Side-chain changes in a minibinder against a Methanofollis DUF86 domain-containing protein

The site posed a problem of mixed chemistry: a largely helical surface on which tyrosine rings and aliphatic side chains lay among acidic and basic groups. A binder had to cover the nonpolar parts while accommodating the polar ones. The target was a DUF86 domain-containing protein from Methanofollis, possibly a single domain of it, and the binder had 72 residues. All structures were computed, and every statement about binding is a prediction from a modeled interface, not a measurement.

Target sequence: MHDRERISVILADIDRYCADLKEFQIRSTDDLHDKKTYYAVSMVLFSLLNRVIDLGSEMVMGAALGTPATYRDIFRLLENDGIIDRELNRALSSLVYYRNLLSHEYHTFDESDLMEILTRLPQISYFVQQVRAALR

Starting binder sequence: SEQFEKEMEILESLMEKAEGVVLNPEDEIALNPAAYYIGKGKKEELKEFLEKFKEKGNEEIVDIIEKALESM

In silico complex, binder last:
Amino acid sequence: MHDRERISVILADIDRYCADLKEFQIRSTDDLHDKKTYYAVSMVLFSLLNRVIDLGSEMVMGAALGTPATYRDIFRLLENDGIIDRELNRALSSLVYYRNLLSHEYHTFDESDLMEILTRLPQISYFVQQVRAALR
Amino acid sequence: SEQFEKEMEILESLMEKAEGVVLNPEDEIALNPAAYYIGKGKKEELKEFLEKFKEKGNEEIVDIIEKALESM
Repeated sequence: MHDRERISVILADIDRYCADLKEFQIRSTDDLHDKKTYYAVSMVLFSLLNRVIDLGSEMVMGAALGTPATYRDIFRLLENDGIIDRELNRALSSLVYYRNLLSHEYHTFDESDLMEILTRLPQISYFVQQVRAALR
Repeated sequence: SEQFEKEMEILESLMEKAEGVVLNPEDEIALNPAAYYIGKGKKEELKEFLEKFKEKGNEEIVDIIEKALESM
């Protein structure tokens, strides 16, 4: 049984973070050389990616698809159930990699890595659409 | 990108070696910075990461990352 109230909160957060990122108007790595912009974008992306994982976790739990051992397992389980296709699973799994890098205190994350995440924002929007379709 | 795909190939190789070894989420997550540093050719950064990870990390995961470092 899906927790629709919690999912609705998560979806609202995703929408808000995506809107915040759009307001930064990041078009290339040049826009990320300013340290304040770099850190603000990084913080919003980290929050966004955590919410994407939270959304996937709620869908796995509500559909009783098993207990994922890893964040990547979440999206594998959703693909196996048919909620997302393989291409979307690959895109979302790549975001897990970046989320794990963003959380790591000893790494040096450069502007090109942030751009890799930003180019995948349409895939996050597509995931949201698939979740809404599955909950109809 | 080509660089992202290179990093993913390295991560998959590390995860295969770690199959059956991971004892907690931090052990598995640690493979992500390792793959990143290897893929970027950042040997000194990998050494620094590994030194801090050794303090609390799974020794078998440490060994996997050490062997990858030696191949750099």

Each round altered the best design so far and was compared with it. Mutations always refer to the binder.

Round 1 tested Glu7Pro in the first helix, where the glutamate lay against target Tyr97 and hydrogen-bonded to it, close to the like charge of target Asp113. Predicted binding was far weaker, and the variant could not be placed reliably on the target. Proline probably both removed the hydrogen bond and distorted the helix.

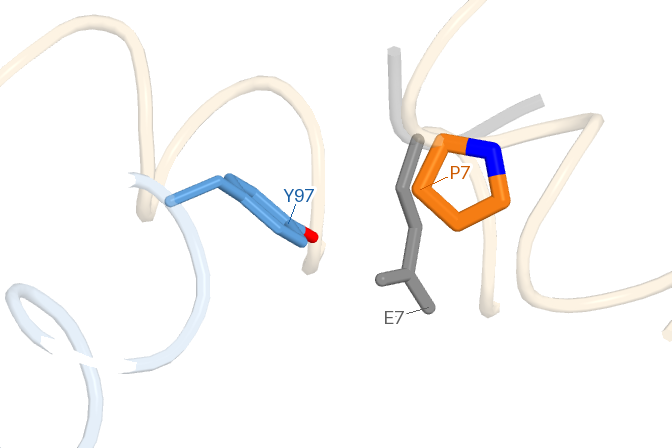
Glu7Pro beside target Tyr97, with the old side chain in gray, the new one in orange and target residues in blue. In every panel, a dashed line is a polar contact in that particular model; some don't hold up in repeat predictions, and the text doesn't count them.

Round 2 introduced Met15Tyr further along that helix, where methionine only grazed target Arg72. The mutation was expected to enhance affinity and was kept. Tyrosine rested against Arg72, while binder Glu12 gained a salt bridge to that arginine, and binder Phe4 and Glu28 reached target Glu116 and Tyr71, respectively. The benefit may have come from this wider settling of the interface.

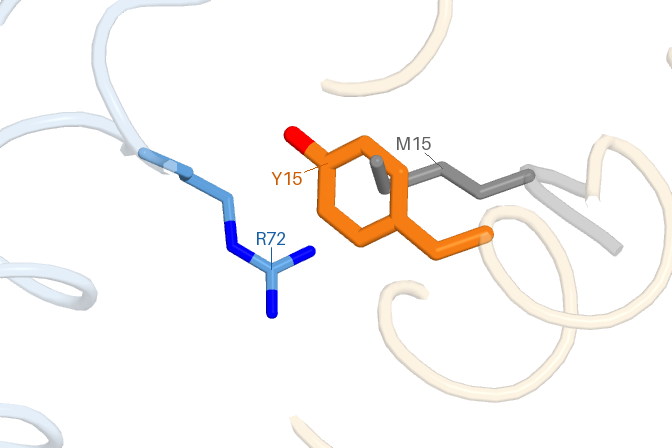
Met15Tyr beside target Arg72.

In round 3, Ser1His replaced the N-terminal serine, which hydrogen-bonded to target Glu116 through both backbone and side chain. Predicted binding was weaker. Histidine retained only the backbone bond, suggesting that the small hydroxyl suited this carboxylate better.

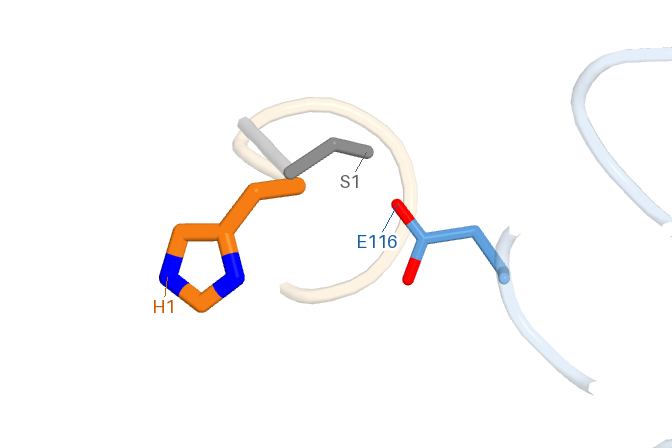
Ser1His beside target Glu116.

Round 4 combined Tyr37Gln + Lys42Ile. The tyrosine, in the second helix, hydrogen-bonded to target His104 and lay against it and Thr108, which the loop lysine scarcely reached. The pair was expected to reduce affinity greatly, and no dependable bound arrangement emerged. Loss of the ring was a plausible cause, but neither mutation was tested alone.

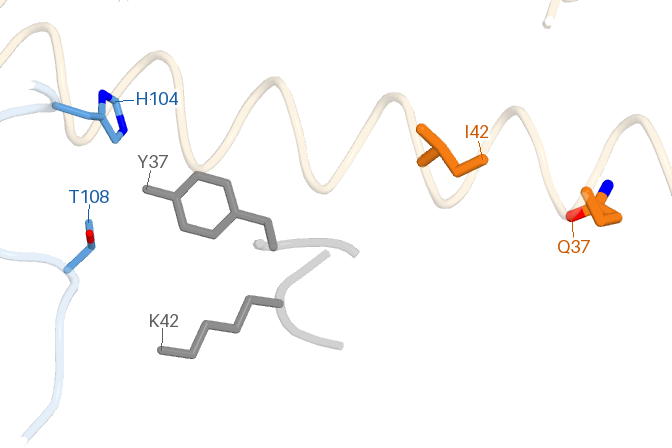
Tyr37Gln + Lys42Ile laid onto the earlier design's pose, with target His104 and Thr108.

Met8Lys, in round 5, changed a first-helix residue that leaned on target Tyr97. The variant had weaker predicted binding. Lysine left the ring and merely brushed target Arg90, while binder Glu28 and Tyr37 lost hydrogen bonds. A charged tip was probably a poor substitute for nonpolar cover of Tyr97.

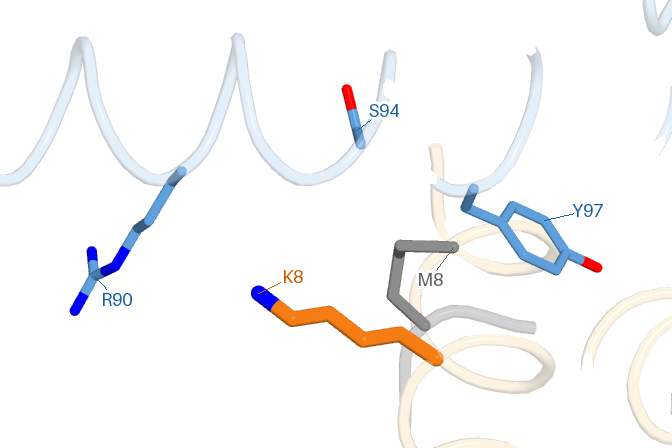
Met8Lys with target Arg90, Ser94 and Tyr97.

Round 6 examined Glu28Arg in the second helix. The glutamate lay along target Thr70, Tyr71 and Arg72, hydrogen-bonding to the backbone of the latter two. Predicted binding became much weaker. Arginine touched only Thr70, and binder Lys40 lost its salt bridge to target Asp110. A carboxylate can accept hydrogen bonds from backbone amides, a role that arginine presumably could not fill.

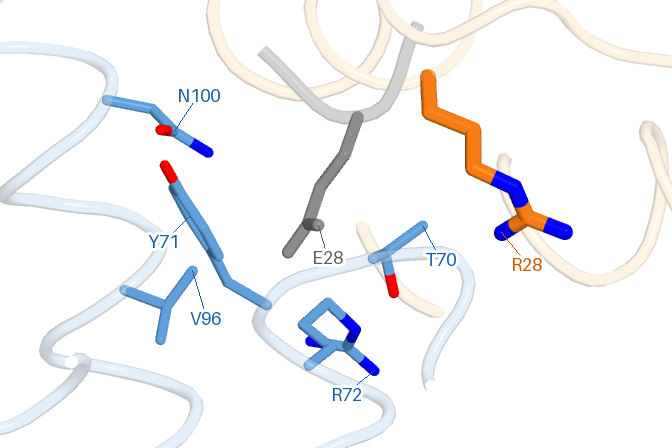
Glu28Arg with target Thr70, Tyr71, Arg72 and Asn100.

Round 7 paired Asn24Thr + Pro25Ile at the entrance to the second helix. The asparagine barely reached target Ala69 and Thr70, and the proline sat against target Tyr71. Predicted binding was stronger, and both mutations were carried forward. Thr24 remained peripheral, Ile25 covered both Thr70 and Tyr71, and binder Asn32 gained a hydrogen bond to target Asn100. Broader packing may have helped, although the two contributions could not be separated.

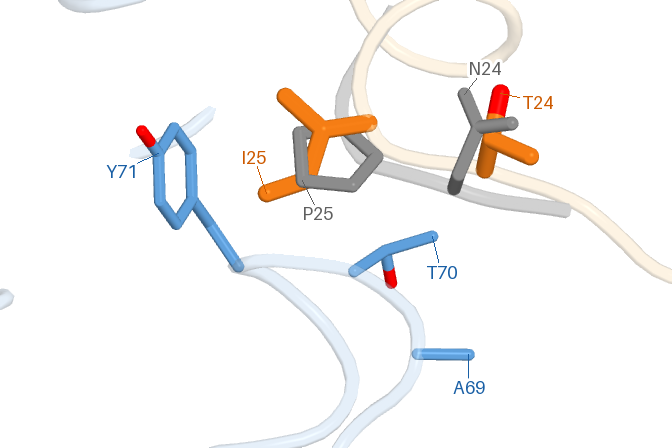
Asn24Thr + Pro25Ile with target Ala69, Thr70 and Tyr71.

In round 8, Pro33Ile replaced a second-helix proline that then contacted target Leu101. This was expected to enhance affinity, and it joined the best design so far. Isoleucine lay against target His104 and Glu105 instead, and binder Glu7 packed against target Tyr97. A larger nonpolar side chain, together with a restored backbone amide in the helix, likely improved the fit.

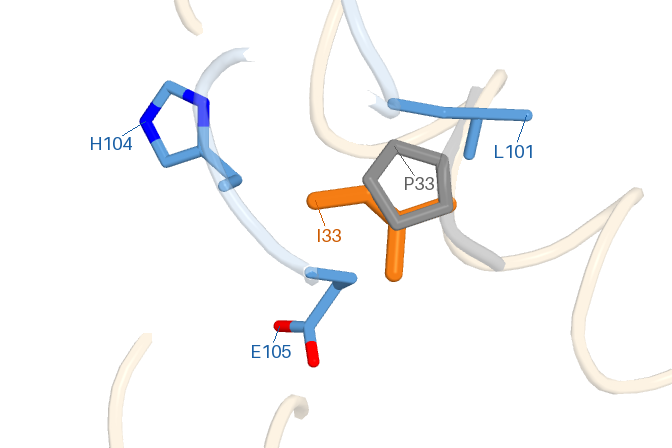
Pro33Ile with target Leu101, His104 and Glu105.

Round 9 tested Glu28Asn. By then the glutamate hydrogen-bonded to target Thr70 and Asn100 as well as to the backbone of Tyr71 and Arg72. A large reduction in affinity was predicted. Asparagine only rested on Thr70, and binder Ile25 lost contact with Tyr71. The shorter, neutral amide apparently could not sustain the network.

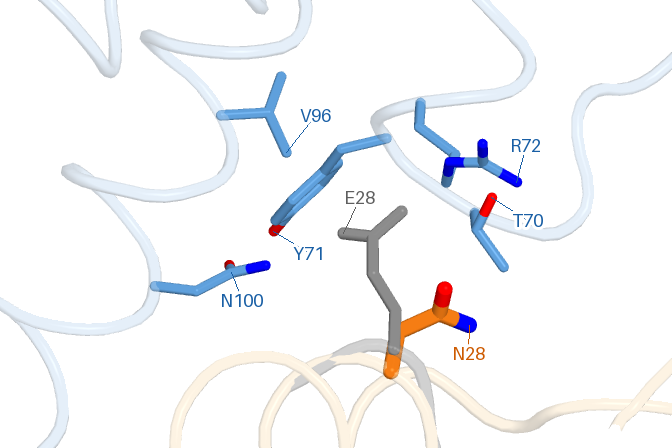
Glu28Asn with target Thr70, Tyr71, Arg72 and Asn100.

Round 10 introduced Leu11Phe, at a first-helix leucine that pressed on target Tyr97. Predicted binding was far weaker. The phenylalanine contacted target Arg72 instead, suggesting that its rigid ring did not fit where leucine had.

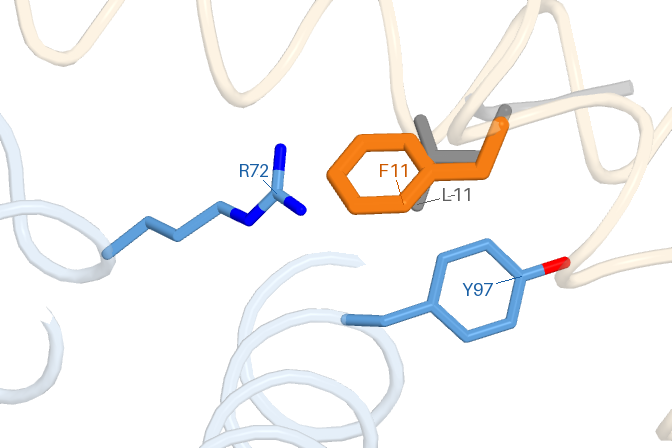
Leu11Phe with target Arg72 and Tyr97.

Glu28Thr, in round 11, again replaced the glutamate bonded to target Thr70, Tyr71, Arg72 and Asn100. It was expected to reduce affinity sharply. Threonine kept only the packing against Thr70, and the salt bridge from binder Glu12 to Arg72 disappeared. With the arginine and asparagine results, this implied a need for both the reach and the negative charge of glutamate.

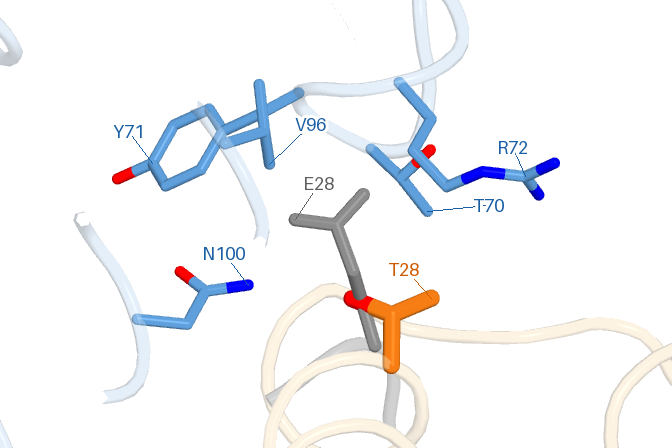
Glu28Thr with target Thr70, Tyr71, Arg72 and Asn100.

In round 12, Tyr15Leu removed the ring lying against target Arg72. Predicted binding was essentially unchanged, and tyrosine stayed. Leucine hardly touched Arg72, although binder Glu28 now packed against it. The ring thus seemed dispensable, and direct contacts did not fully explain the earlier gain over methionine.

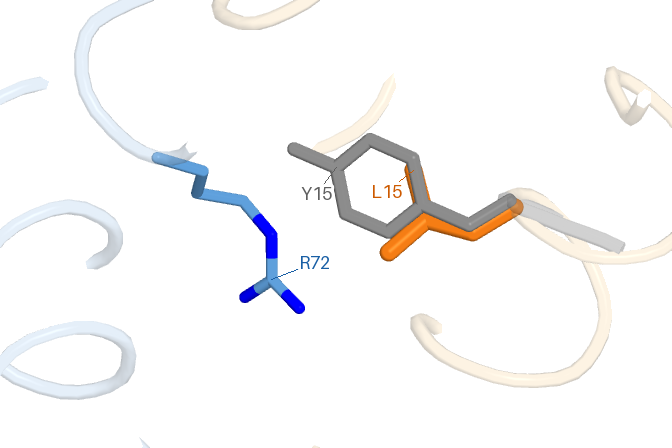
Tyr15Leu beside target Arg72.

Round 13 examined Ile33Met, where isoleucine touched target His104 and Glu105. Expected affinity remained about the same, so isoleucine was retained. Methionine kept His104 and exchanged Glu105 for Leu101, suggesting that either nonpolar shape could fill this space.

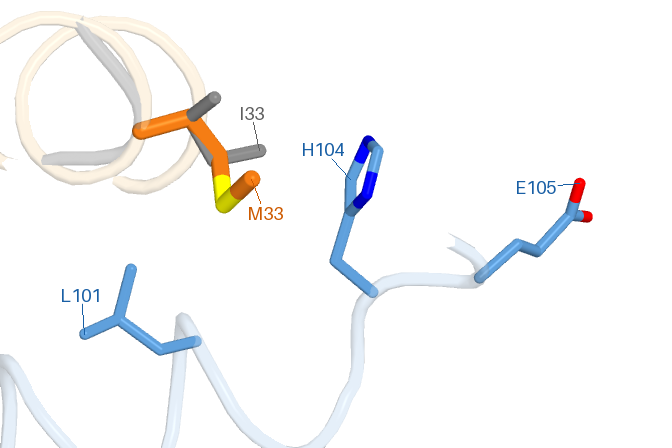
Ile33Met with target Leu101, His104 and Glu105.

Round 14 tested Tyr36His in the second helix. The tyrosine contacted target Tyr97, Leu101, Thr108 and Asp113, hydrogen-bonding to Asp113 and the Thr108 backbone. Predicted binding was comparable, and the mutation was not adopted. Histidine touched the same residues and hydrogen-bonded to Thr108 and Asp113, with a backbone bond to Tyr97. Another polar ring could apparently do the same job.

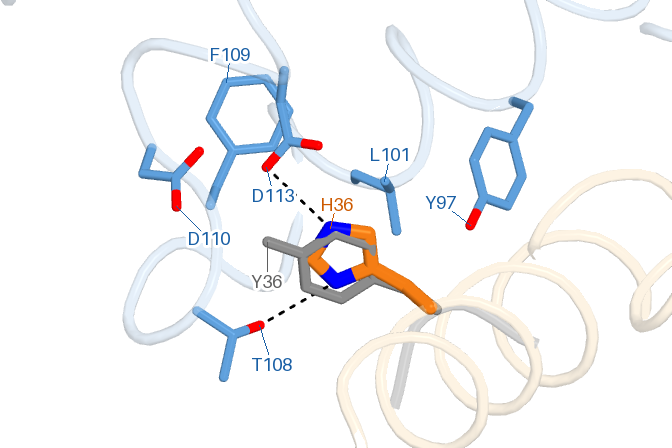
Tyr36His with target Tyr97, Leu101, Thr108 and Asp113.

Glu7Phe, in round 15, replaced the glutamate that packed against and hydrogen-bonded to target Tyr97, near Asp113. The result was much weaker predicted binding. Phenylalanine still touched Tyr97 but could not hydrogen-bond to it, and binder Glu28 lost its bond to target Asn100. As with proline, losing the polar link seemed to outweigh any relief of repulsion from Asp113.

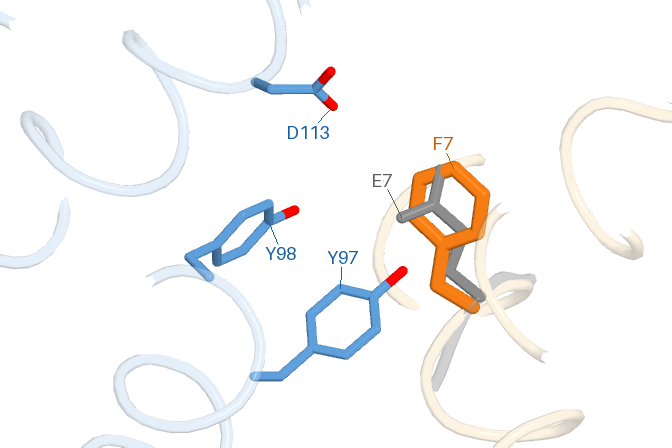
Glu7Phe with target Tyr97, Tyr98 and Asp113.

Round 16 introduced Ile29Thr, at a second-helix residue spanning target Asn100 and His104. The mutation was expected to reduce affinity. Threonine reached only Asn100, and neighboring binder Glu28 lost its hydrogen bond there, although binder Phe49 gained contact with His104. The smaller, more polar side chain probably left this patch less well filled.

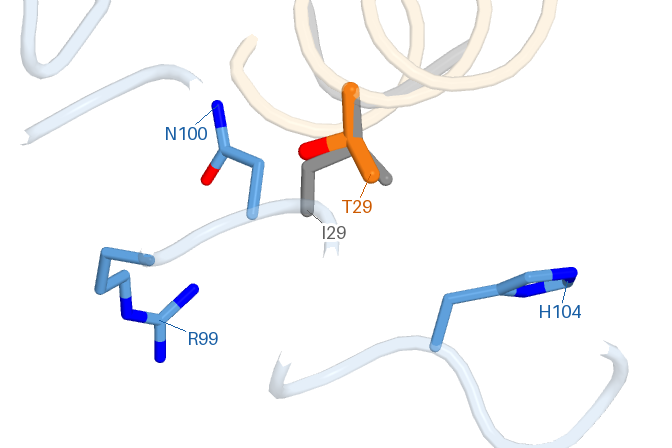
Ile29Thr with target Arg99, Asn100 and His104.

In round 17, Leu23Pro altered a loop leucine that only skimmed target Ala69 and Thr70. Predicted binding was far weaker, with no credible placement of the binder. Such marginal contacts did not explain the loss; proline may have disturbed the loop leading into the second helix.

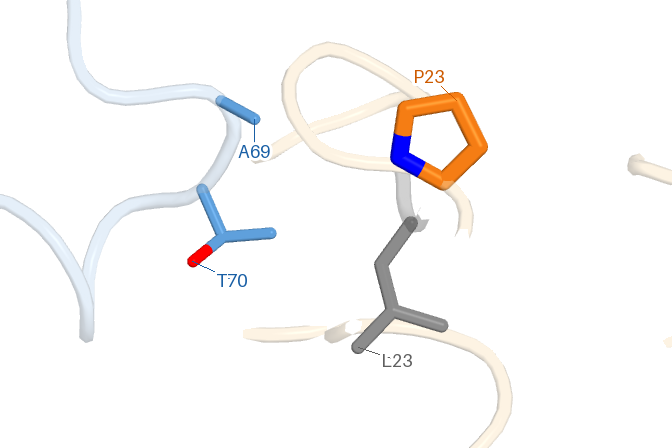
Leu23Pro laid onto the earlier design's pose, with target Ala69 and Thr70.

The best design overall was that of round 8, carrying Met15Tyr + Asn24Thr + Pro25Ile + Pro33Ile. Its interface was modeled with confidence, and its predicted binding was far stronger than that of the starting design.

Final binder sequence: SEQFEKEMEILESLYEKAEGVVLTIEDEIALNIAAYYIGKGKKEELKEFLEKFKEKGNEEIVDIIEKALESM

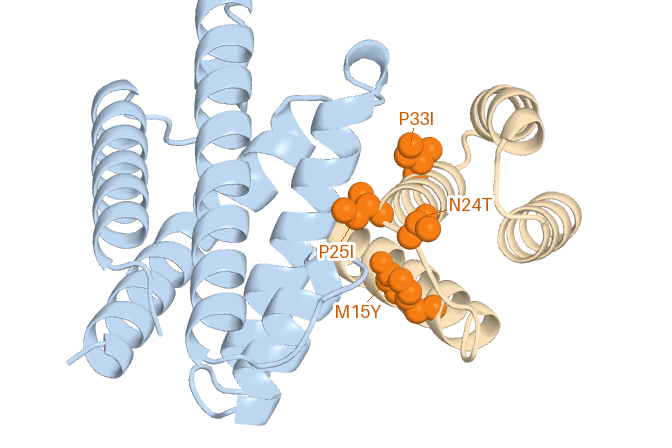
The final complex, with the target in pale blue, the binder in pale orange and side chains that differ from the start as orange spheres.

The predictions favored a binder that gripped two main features of the target. At the Thr70 to Arg72 segment and Asn100, they favored glutamate at binder position 28 as a long, charged hydrogen-bond acceptor. Around target Tyr97, they favored flexible nonpolar cover from binder Met8 and Leu11 and a hydrogen bond from Glu7.

Elsewhere on the binder, the preferred side chains were isoleucine at 29 and isoleucine or methionine at 33 against target His104, a polar ring at 36 toward target Thr108 and Asp113, and serine at 1 for target Glu116. Thr24 and Ile25 were supported only as a pair, Tyr37 and Lys42 were best left in place, and position 15 accepted tyrosine or leucine. The predictions disfavored shortening or reversing the charge of Glu28, proline at 7 or 23, phenylalanine at 7 or 11, lysine at 8, and a smaller polar residue at 29.